# Questions at the interface of a minibinder and a thioesterase domain

A phenylalanine juts from a β-strand of the target, a thioesterase domain-containing protein from Alphaproteobacteria, and faces two helices of a 94-residue minibinder. All structures and effects described here are computed, with each design judged at its predicted interface, and none is measured.

Target sequence: MTELSVTHPVVTRVAPAELGGPGAPLAEHCSAVAIAALREAVGAGFRMTSLALDVASHPLEDADVELTARIDKRARSIVFASVEARSGMRMVFSAQGLFSAASS

Starting binder: SDDEDIEFEEINFDDDPKVRALAKIIFRAFEVAEENDEDPEEVFDAAFDYLESRVNSEQIEKVLERLEELLNSSDRRFLKKFRRLFRRLRRRLR

The predicted pose of the binder on its target:
């Protein structure tokens, strides 16, 4: 297996500082993390053409945040993907991305 | 001036941000499908399946209402195919 083989959903973990902690998560930090997670899940050959991000307003706990990224649906040249970030049971951010084929 | 006029949250409290986001993403998919010359029926079906995977039936109706607003507010000709598919879907849901 190579590093390019992706099993869905893709689960990763990030430190609260990567999301702008301590304190409430920051949209600019969450967006960068969300984009990276979505791109990893979707794979090469696609570019993001839309991103919707919803960021929680509660302070981050001092614990790693679990990111779950998945392919929600594929058409021929379009991929709907999403990622949820959770600290325990609390949602930290969620994002939905639309991807299209890079050279179609 | 205290009824529901929260200036920093001029968001309608009945308005679910996830509903708006999903409607916009689906609308963008229709735009991208036209750019990629992809079959509009295939993209429409994929978008509806995606929607069903993300929200419950009550939220589906809200997303469809918002998507209808986006489709009707656009005068782009390529959306005629998607408007027709949308009307067909709405008839089936009755």
């Amino acid at each position: 297996m190579t590093e390019l083989s992706v099993t869905h959903p893709v689960v990763t973990r990030v430190a609260p500082a990567e999301l702008g902690g301590p304190g409430a998560p920051l949209a600019e930090h969450c967006s960068a993390v969300a984009i990276a997670a979505l791109r990893e899940a979707v794979g090469a050959g696609f570019r993001m053409t839309s991103l919707a991000l919803d960021v929680a307003s509660h302070p981050l706990e001092d614990a790693d945040v679990e990111l779950t990224a998945r392919i929600d649906k594929r058409a021929r040249s379009i991929v709907f993907a999403s990622v949820e970030a959770r600290s325990g049971m609390r949602m930290v951010f969620s994002a939905q991305g639309l991807f299209s084929a890079a050279s179609s | 001036s205290d009824d529901e006029d929260i200036e920093f949250e001029e968001i309608n409290f009945d308005d679910d941000p996830k509903v708006r986001a999903l409607a916009k993403i689906i609308f963008r998919a229709f735009e991208v499908a036209e750019e990629n010359d992809e079959d509009p029926e295939e993209v429409f079906d994929a978008a509806f399946d995606y929607l069903e995977s993300r929200v419950n039936s009550e939220q589906i109706e809200k997303v469809l209402e918002r998507l209808e607003e986006l489709l009707n507010s656009s005068d782009r000709r390529f959306l005629k195919k998607f408007r027709r598919l949308f009307r067909r879907l709405r008839r089936r849901l009755r």

That phenylalanine is the target's Phe80. Every substitution is made in the binder, and each trial builds on, and is compared with, the best design so far.

## Trial 1: Ala47 to Leu

What is the binding outcome of Ala47 to Leu, in the second helix?

Prediction: Greatly impaired binding. Alanine only grazes the target's Phe80, and with leucine no reliable complex is modelled. The gap beside the ring may be too small for a branched side chain. Ala47 stays.

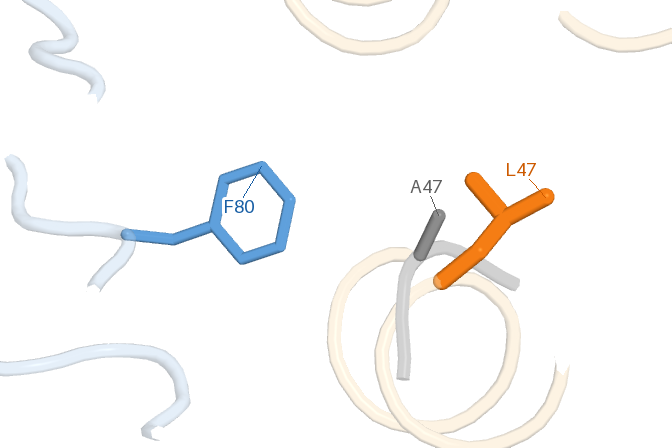
Ala47 to Leu beside the target's Phe80, with the old side chain gray, the new one orange and target residues blue. Each close-up shows one of several predicted models, with close polar atoms joined by dashes; only those that persist from model to model count as bonds in the text.

## Trial 2: Ala21 to Trp

Does Ala21 to Trp, in the first helix, disrupt association with the target?

Prediction: Yes, modelled association is disrupted. Tryptophan rests against the target's Ala52, which alanine only brushes, but the binder's Asn36 loses its hydrogen bond to the target's Ser77. The large ring may nudge the whole helix. Ala21 stays.

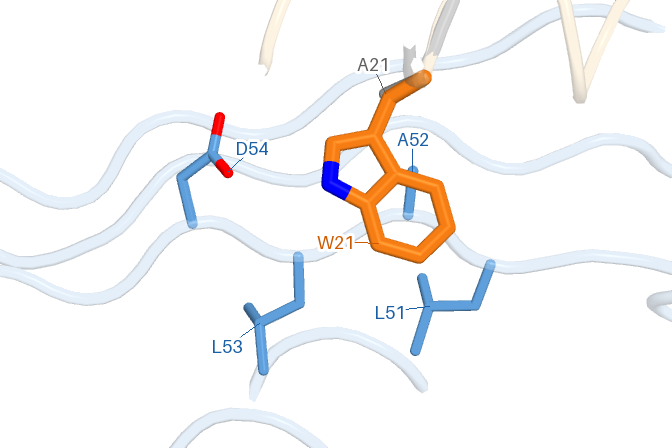
Ala21 to Trp near the target's Leu51, Ala52, Leu53 and Asp54.

## Trial 3: Tyr50 to Glu

Does the variant with Tyr50 to Glu, in the second helix, gain or lose affinity?

Prediction: It loses a great deal of predicted affinity. Tyrosine lies against the target's Asp72 and Phe80, whereas glutamate yields no trustworthy placement of the binder. Removing a ring and setting a negative charge beside an aspartate probably both hurt. Tyr50 stays.

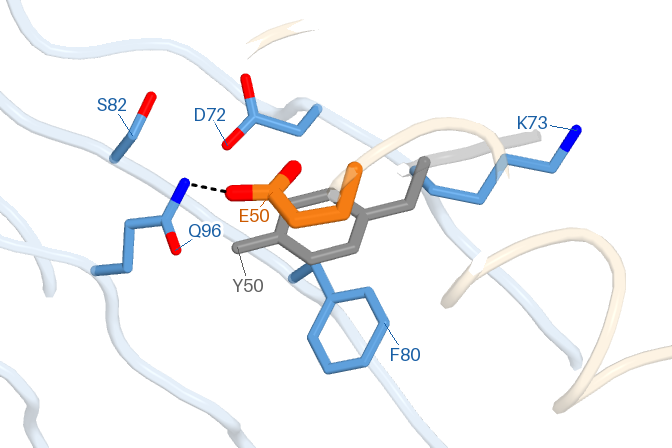
Tyr50 to Glu among the target's Asp72, Lys73, Phe80, Ser82 and Gln96.

## Trial 4: Ile11 to Gly

In which direction does Ile11 to Gly, in the binder's strand, shift affinity?

Prediction: Upward; affinity likely rises. Isoleucine makes no lasting contact, but glycine forms backbone hydrogen bonds with the target's Leu53 and Val55. The binder's Glu7 also pairs with the backbone of the target's Thr49 and Leu51, and the binder's Ile6 meets the target's Met48. Losing the side chain apparently lets the binder's strand join the target's sheet. Gly11 is carried forward.

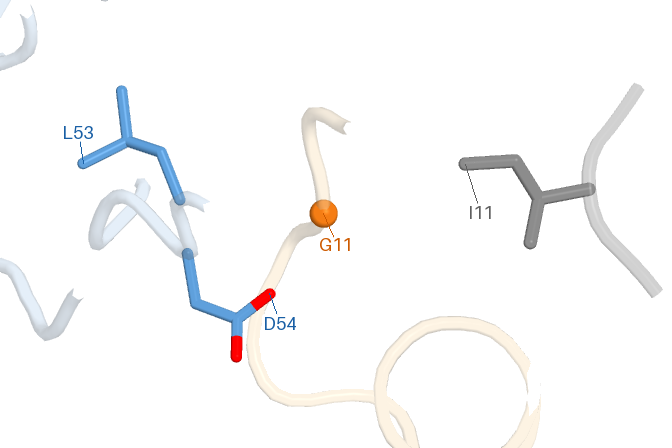
Ile11 to Gly by the target's Leu53 and Asp54, with the old binder overlaid on the new pose.

## Trial 5: Ala21 to Met

What is the binding outcome of Ala21 to Met?

Prediction: Impaired binding. Methionine makes fuller contact with the target's Ala52 than alanine does, but the binder's Glu7 loses its backbone pairing and its Ile6 leaves the target's Met48. As with tryptophan, a local gain comes with losses elsewhere, suggesting little room for bulk. Ala21 stays.

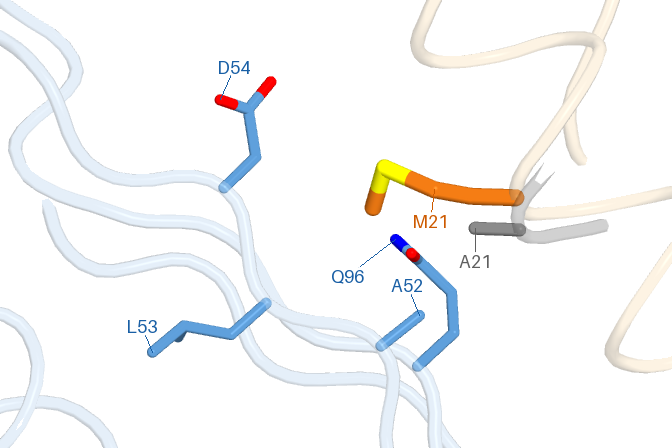
Ala21 to Met near the target's Ala52, Leu53, Asp54 and Gln96.

## Trial 6: Ala29 to Leu

Does Ala29 to Leu, in the first helix, disrupt association?

Prediction: Yes, computed association is disrupted. Alanine nestles against the target's Phe80 and Leu98, while leucine keeps only Leu98. New contacts appear earlier in the helix, but the binder's Ile25, Val43 and Asp49 part from the target's Phe80, Ile78 and Lys73, respectively. Leucine seems to prop the helices away from this patch. Ala29 stays.

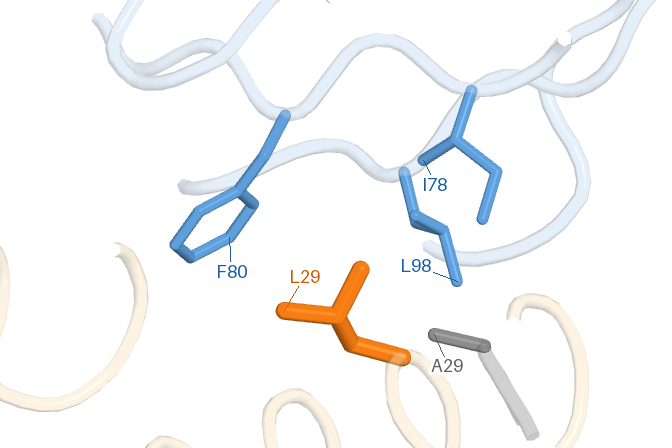
Ala29 to Leu facing the target's Ile78, Phe80 and Leu98.

## Trial 7: Tyr50 to Asp

Does the Tyr50 to Asp variant gain or lose affinity?

Prediction: It loses predicted affinity heavily. Tyrosine's contacts with the target's Asp72, Lys73 and Phe80 give way to a complex that cannot be modelled with confidence. Like glutamate, aspartate offers Phe80 no ring and probably repels Asp72. Tyr50 stays.

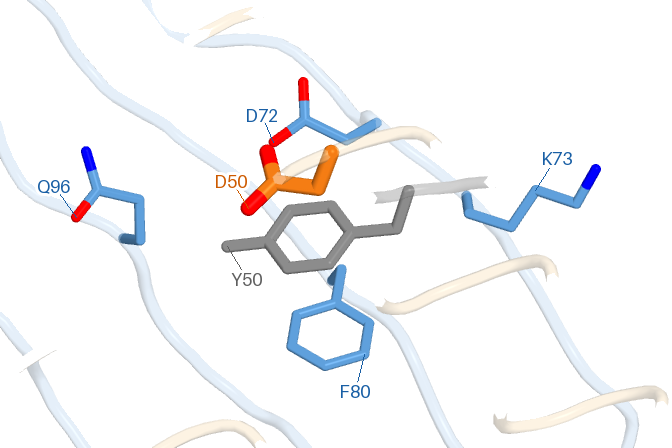
Tyr50 to Asp among the target's Asp72, Lys73, Phe80 and Gln96.

## Trial 8: Arg54 to Leu

In which direction does Arg54 to Leu, in the second helix, shift affinity?

Prediction: Steeply downward; affinity likely drops. Leucine removes a positive charge near the target's Arg70 but finds no stable partner. The binder shifts, and its Ile6 and Glu7 lose their hold on the target's strand. In the starting model this arginine forms salt bridges with the target's Asp72 and Glu84, so the local acids may matter more than the repulsion. Arg54 stays.

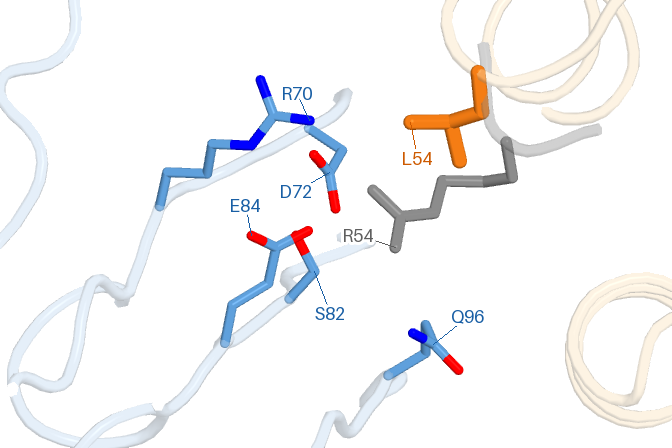
Arg54 to Leu near the target's Arg70, Asp72, Ser82, Glu84 and Gln96.

## Trial 9: Asn12 to Glu and Leu70 to Lys

What is the binding outcome of Asn12 to Glu, in the strand, together with Leu70 to Lys, in the third helix?

Prediction: Impaired binding. Asparagine lightly touches the target's Asp54 and Val55, which glutamate does not, and the binder's position 70 has no steady target contact in either form. The strand contacts of the binder's Ile6 and Glu7 vanish. Repulsion from Asp54 or a disturbed binder fold could be responsible, but the two substitutions cannot be separated. Neither is kept.

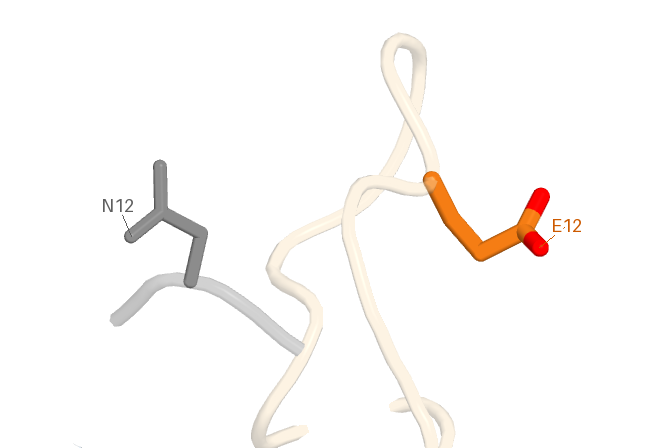
Asn12 to Glu, with the old binder overlaid on the new pose and no target residue near enough to draw.

## Trial 10: Glu7 to Val

Does Glu7 to Val, in the strand, disrupt association?

Prediction: Yes, modelled association is disrupted. Glutamate lies against the target's Ser50 and pairs through its backbone with the target's Thr49 and Leu51. Valine retains only the Leu51 pairing, and the binder's Asn36 also leaves the target's Ser77. Although valine generally suits strands, this end of the pairing seems to fray. Glu7 stays.

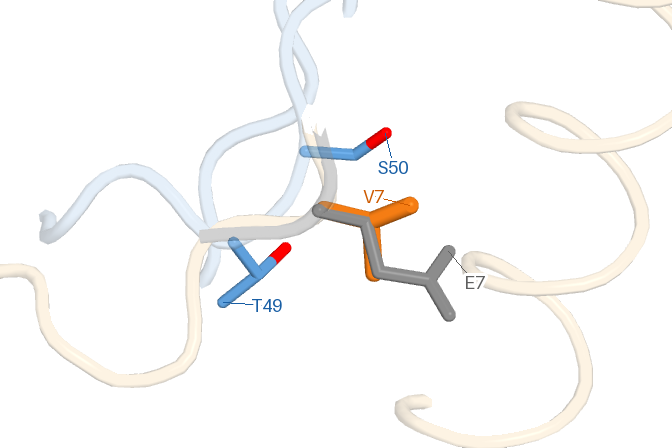
Glu7 to Val beside the target's Thr49 and Ser50.

## Trial 11: Tyr50 to His

Does the Tyr50 to His variant gain or lose affinity?

Prediction: It loses predicted affinity, though less than with either acid. Histidine keeps contact with the target's Asp72 and Phe80, adds a hydrogen bond to Asp72, and reaches Gln96 while losing Lys73. The contacts alone do not explain the decline; a smaller, more polar ring may cover Phe80 less well. Tyr50 stays.

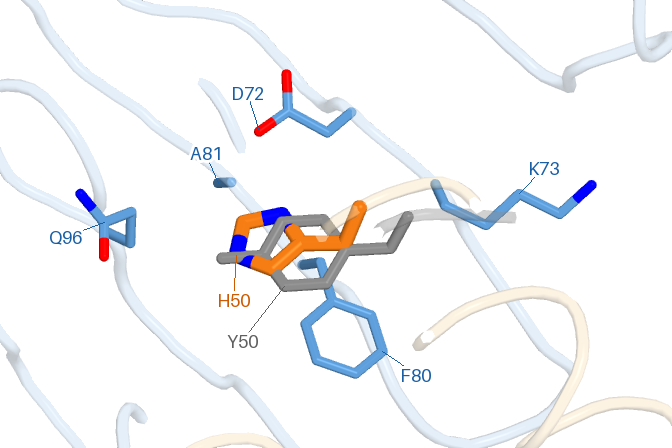
Tyr50 to His among the target's Asp72, Lys73, Phe80 and Gln96.

## Trial 12: Ala29 to Gly and Glu38 to Ala

In which direction do Ala29 to Gly and, in the loop between the first two helices, Glu38 to Ala shift affinity?

Prediction: Downward; affinity likely drops. Glycine gives up the target's Phe80 and only skims Leu98. Alanine loses glutamate's hydrogen bonds to the target's Arg76 and Ser77. The binder's Glu42 picks up the Arg76 backbone, but its Val32 and Asn36 lose the target's Ile78 and Ser77. Either substitution could account for the decline, and neither is kept.

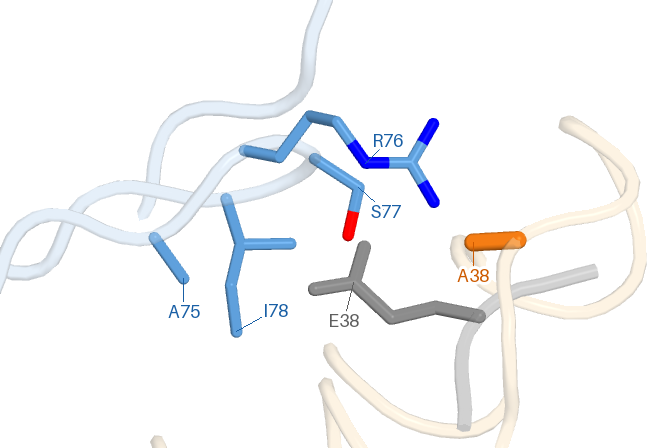
Glu38 to Ala beside the target's Ala75, Arg76, Ser77 and Ile78.

## Trial 13: Asp2 to Ala and Ile25 to Val

What is the binding outcome of Asp2 to Ala, near the N-terminus, together with Ile25 to Val, in the first helix?

Prediction: Greatly impaired binding. Position 2 just brushes the target's Arg47 before and after. Valine still meets the target's Phe80 but no longer reaches Gln96, while the binder's Arg28 gains contact with the target's Ser50. A cavity at position 25 or a lost attraction to Arg47 might contribute, though these modest changes hardly explain so large a fall. Neither substitution is kept.

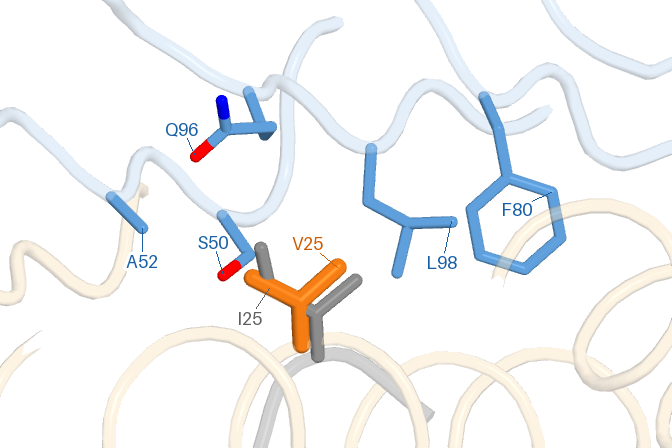
Ile25 to Val facing the target's Ser50, Ala52, Phe80, Gln96 and Leu98.

## Trial 14: Phe13 to Ile

Does Phe13 to Ile, in the loop after the strand, disrupt association?

Prediction: No, computed association is strongly promoted. Isoleucine keeps phenylalanine's contacts with the target's Asp54, Val55, Ala56, Met91 and Phe93, and adds backbone hydrogen bonding to Val55. The binder's Pro17 now touches Asp54 and its Arg20 forms a salt bridge with it, although contacts with the target's Ser77 and Ile78 are lost. The smaller, β-branched side chain probably fills the hydrophobic patch while letting the backbone draw closer. Ile13 is carried forward.

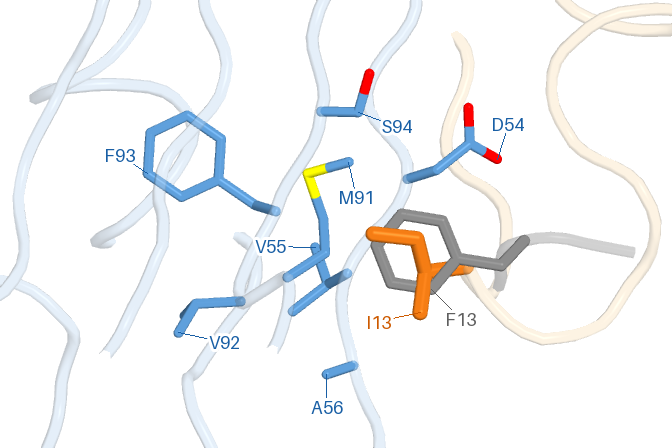
Phe13 to Ile against the target's Asp54, Val55, Ala56, Met91 and Phe93.

## Trial 15: Lys24 to Phe and Arg54 to Lys

Does the variant with Lys24 to Phe, in the first helix, and Arg54 to Lys gain or lose affinity?

Prediction: It gains predicted affinity. Lys24 has no regular partner, whereas phenylalanine covers the target's Ala52. In the current model Arg54 bonds with the target's Asp72, Ser82, Glu84 and Gln96; lysine keeps the Asp72 salt bridge and Ser82 hydrogen bond. The binder's Ile25 adds contacts with the target's Leu51 and Gly97, while the binder's Arg28 leaves the target's Leu98. Extra hydrophobic burial with the charge preserved is a plausible explanation, but neither substitution can be credited alone. Both are carried forward.

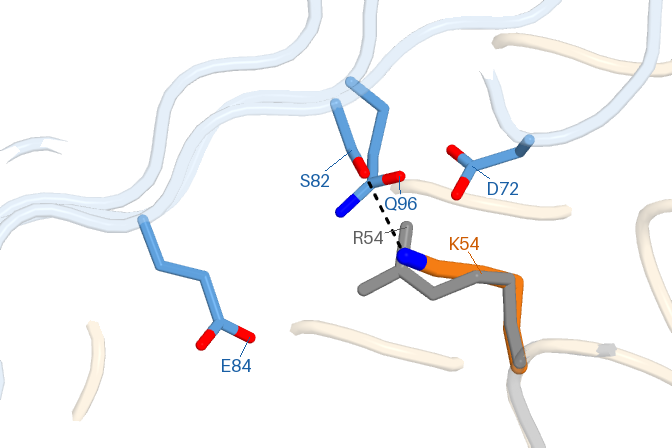
Arg54 to Lys near the target's Asp72, Ser82, Glu84 and Gln96.

## Trial 16: Tyr50 to Phe

In which direction does Tyr50 to Phe shift affinity?

Prediction: Neither direction; affinity is likely about the same. Phenylalanine keeps the contacts with the target's Asp72 and Phe80 but lacks the hydrogen bond tyrosine now makes to Gln96. Elsewhere, the binder's Glu38 gains a salt bridge with the target's Arg76, and a few nonpolar contacts slip. The six-membered ring appears to matter more than the hydroxyl. Tyr50 stays.

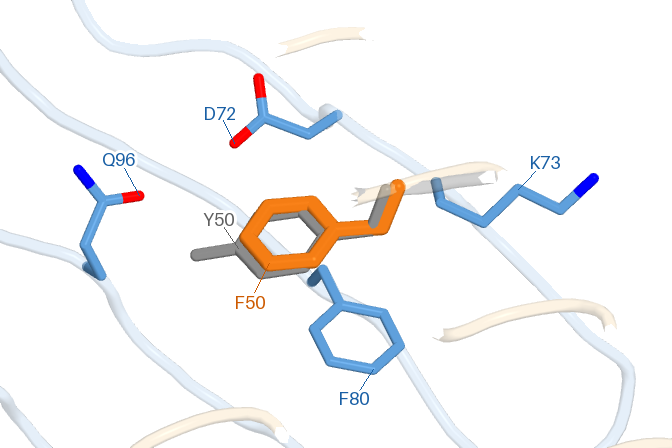
Tyr50 to Phe among the target's Asp72, Lys73, Phe80 and Gln96.

## Trial 17: Asp3 to Tyr

What is the binding outcome of Asp3 to Tyr, near the N-terminus?

Prediction: Essentially unchanged binding. Aspartate's salt bridge with the target's Arg39 is exchanged for tyrosine's contact with the target's Ile35. At this edge of the interface, the two may be of similar value. Asp3 stays.

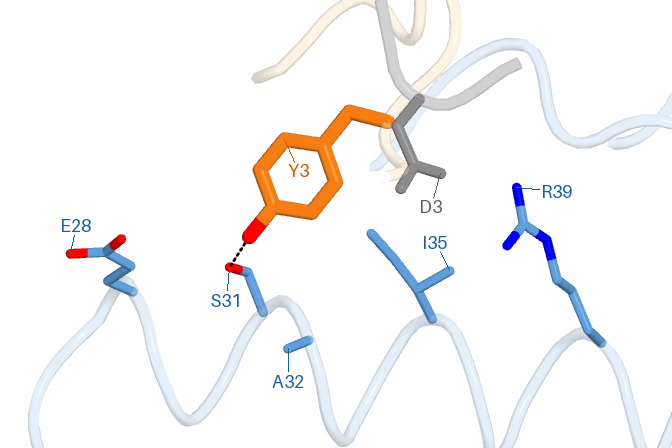
Asp3 to Tyr near the target's Ser31, Ile35 and Arg39.

## Trial 18: Pro17 to Ser

Does Pro17 to Ser, early in the first helix, disrupt association?

Prediction: No, modelled association is largely unaffected. Both residues sit against the target's Asp54. The binder's Val32 gains the target's Leu98, while the binder's Ile6 loses the target's Thr49. Proline's rigidity seems dispensable, but serine offers no advantage. Pro17 stays.

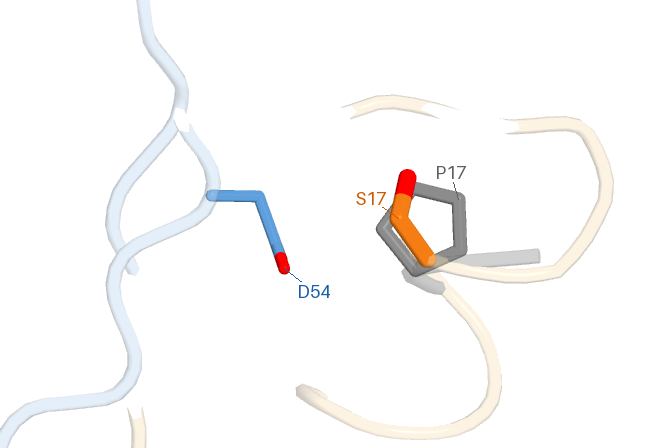
Pro17 to Ser beside the target's Asp54.

## Trial 19: Ala47 to Leu

Does Ala47 to Leu gain or lose affinity when made in the present best design?

Prediction: It loses predicted affinity, though less severely than in trial 1. Leucine now settles against the target's Phe80, which alanine only grazes, and the binder's Arg28 and Asn36 gain hydrogen bonds. However, the binder's Ile25 and Glu42 lose contact with the target's Leu51 and Arg76. The added bulk may still force the helices to adjust. Ala47 stays.

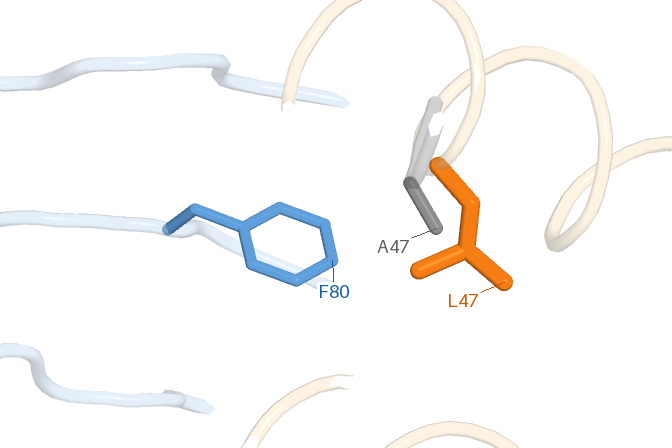
Ala47 to Leu beside the target's Phe80.

## What does this target want from a binder?

The best design overall comes from trial 15. It carries Ile11 to Gly, Phe13 to Ile, Lys24 to Phe and Arg54 to Lys, has a confidently modelled interface, and is predicted to bind far better than the starting design.

Final binder: SDDEDIEFEEGNIDDDPKVRALAFIIFRAFEVAEENDEDPEEVFDAAFDYLESKVNSEQIEKVLERLEELLNSSDRRFLKKFRRLFRRLRRRLR

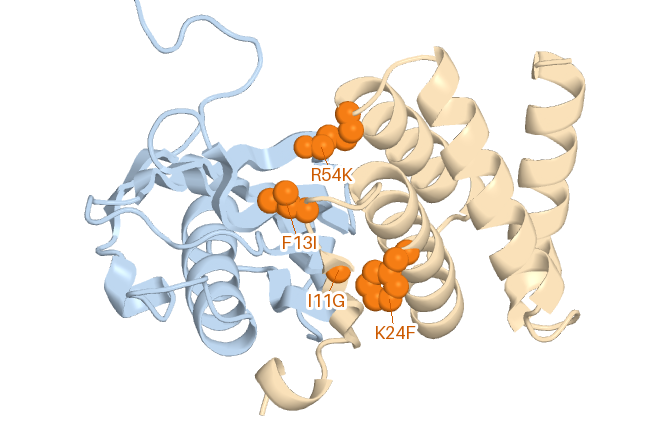
The whole final complex, with the target pale blue, the binder pale orange and side chains that differ from the start as orange spheres.

The predictions favor a binder strand that pairs with the backbone of the target's Thr49, Leu51, Leu53 and Val55. The binder's Glu7, Glu9, Gly11 and Ile13 supply that pairing. Glycine does better than isoleucine at position 11, and isoleucine much better than phenylalanine at position 13, against the target's Met91 and Phe93.

Around the target's Phe80, they favor a close hydrophobic fit: the binder's Ile25, small alanines at positions 29 and 47, and tyrosine or phenylalanine at position 50. The binder's Phe24 covers the target's Ala52, though its benefit is seen only alongside Lys54.

At the rim, the favored design matches charges, setting the binder's Arg20, Glu42, Asp49 and Lys54 against the target's Asp54, Arg76, Lys73 and Asp72, respectively. Binder positions 3 and 17 tolerate the alternatives tried.

The predictions disfavor added bulk at binder positions 21, 29 and 47, valine at 7, an acid or histidine at 50, and leucine in place of the positive charge at 54. A larger side chain that gains a local contact often costs others, so the favored substitutions are those that keep the strand paired and the helices seated.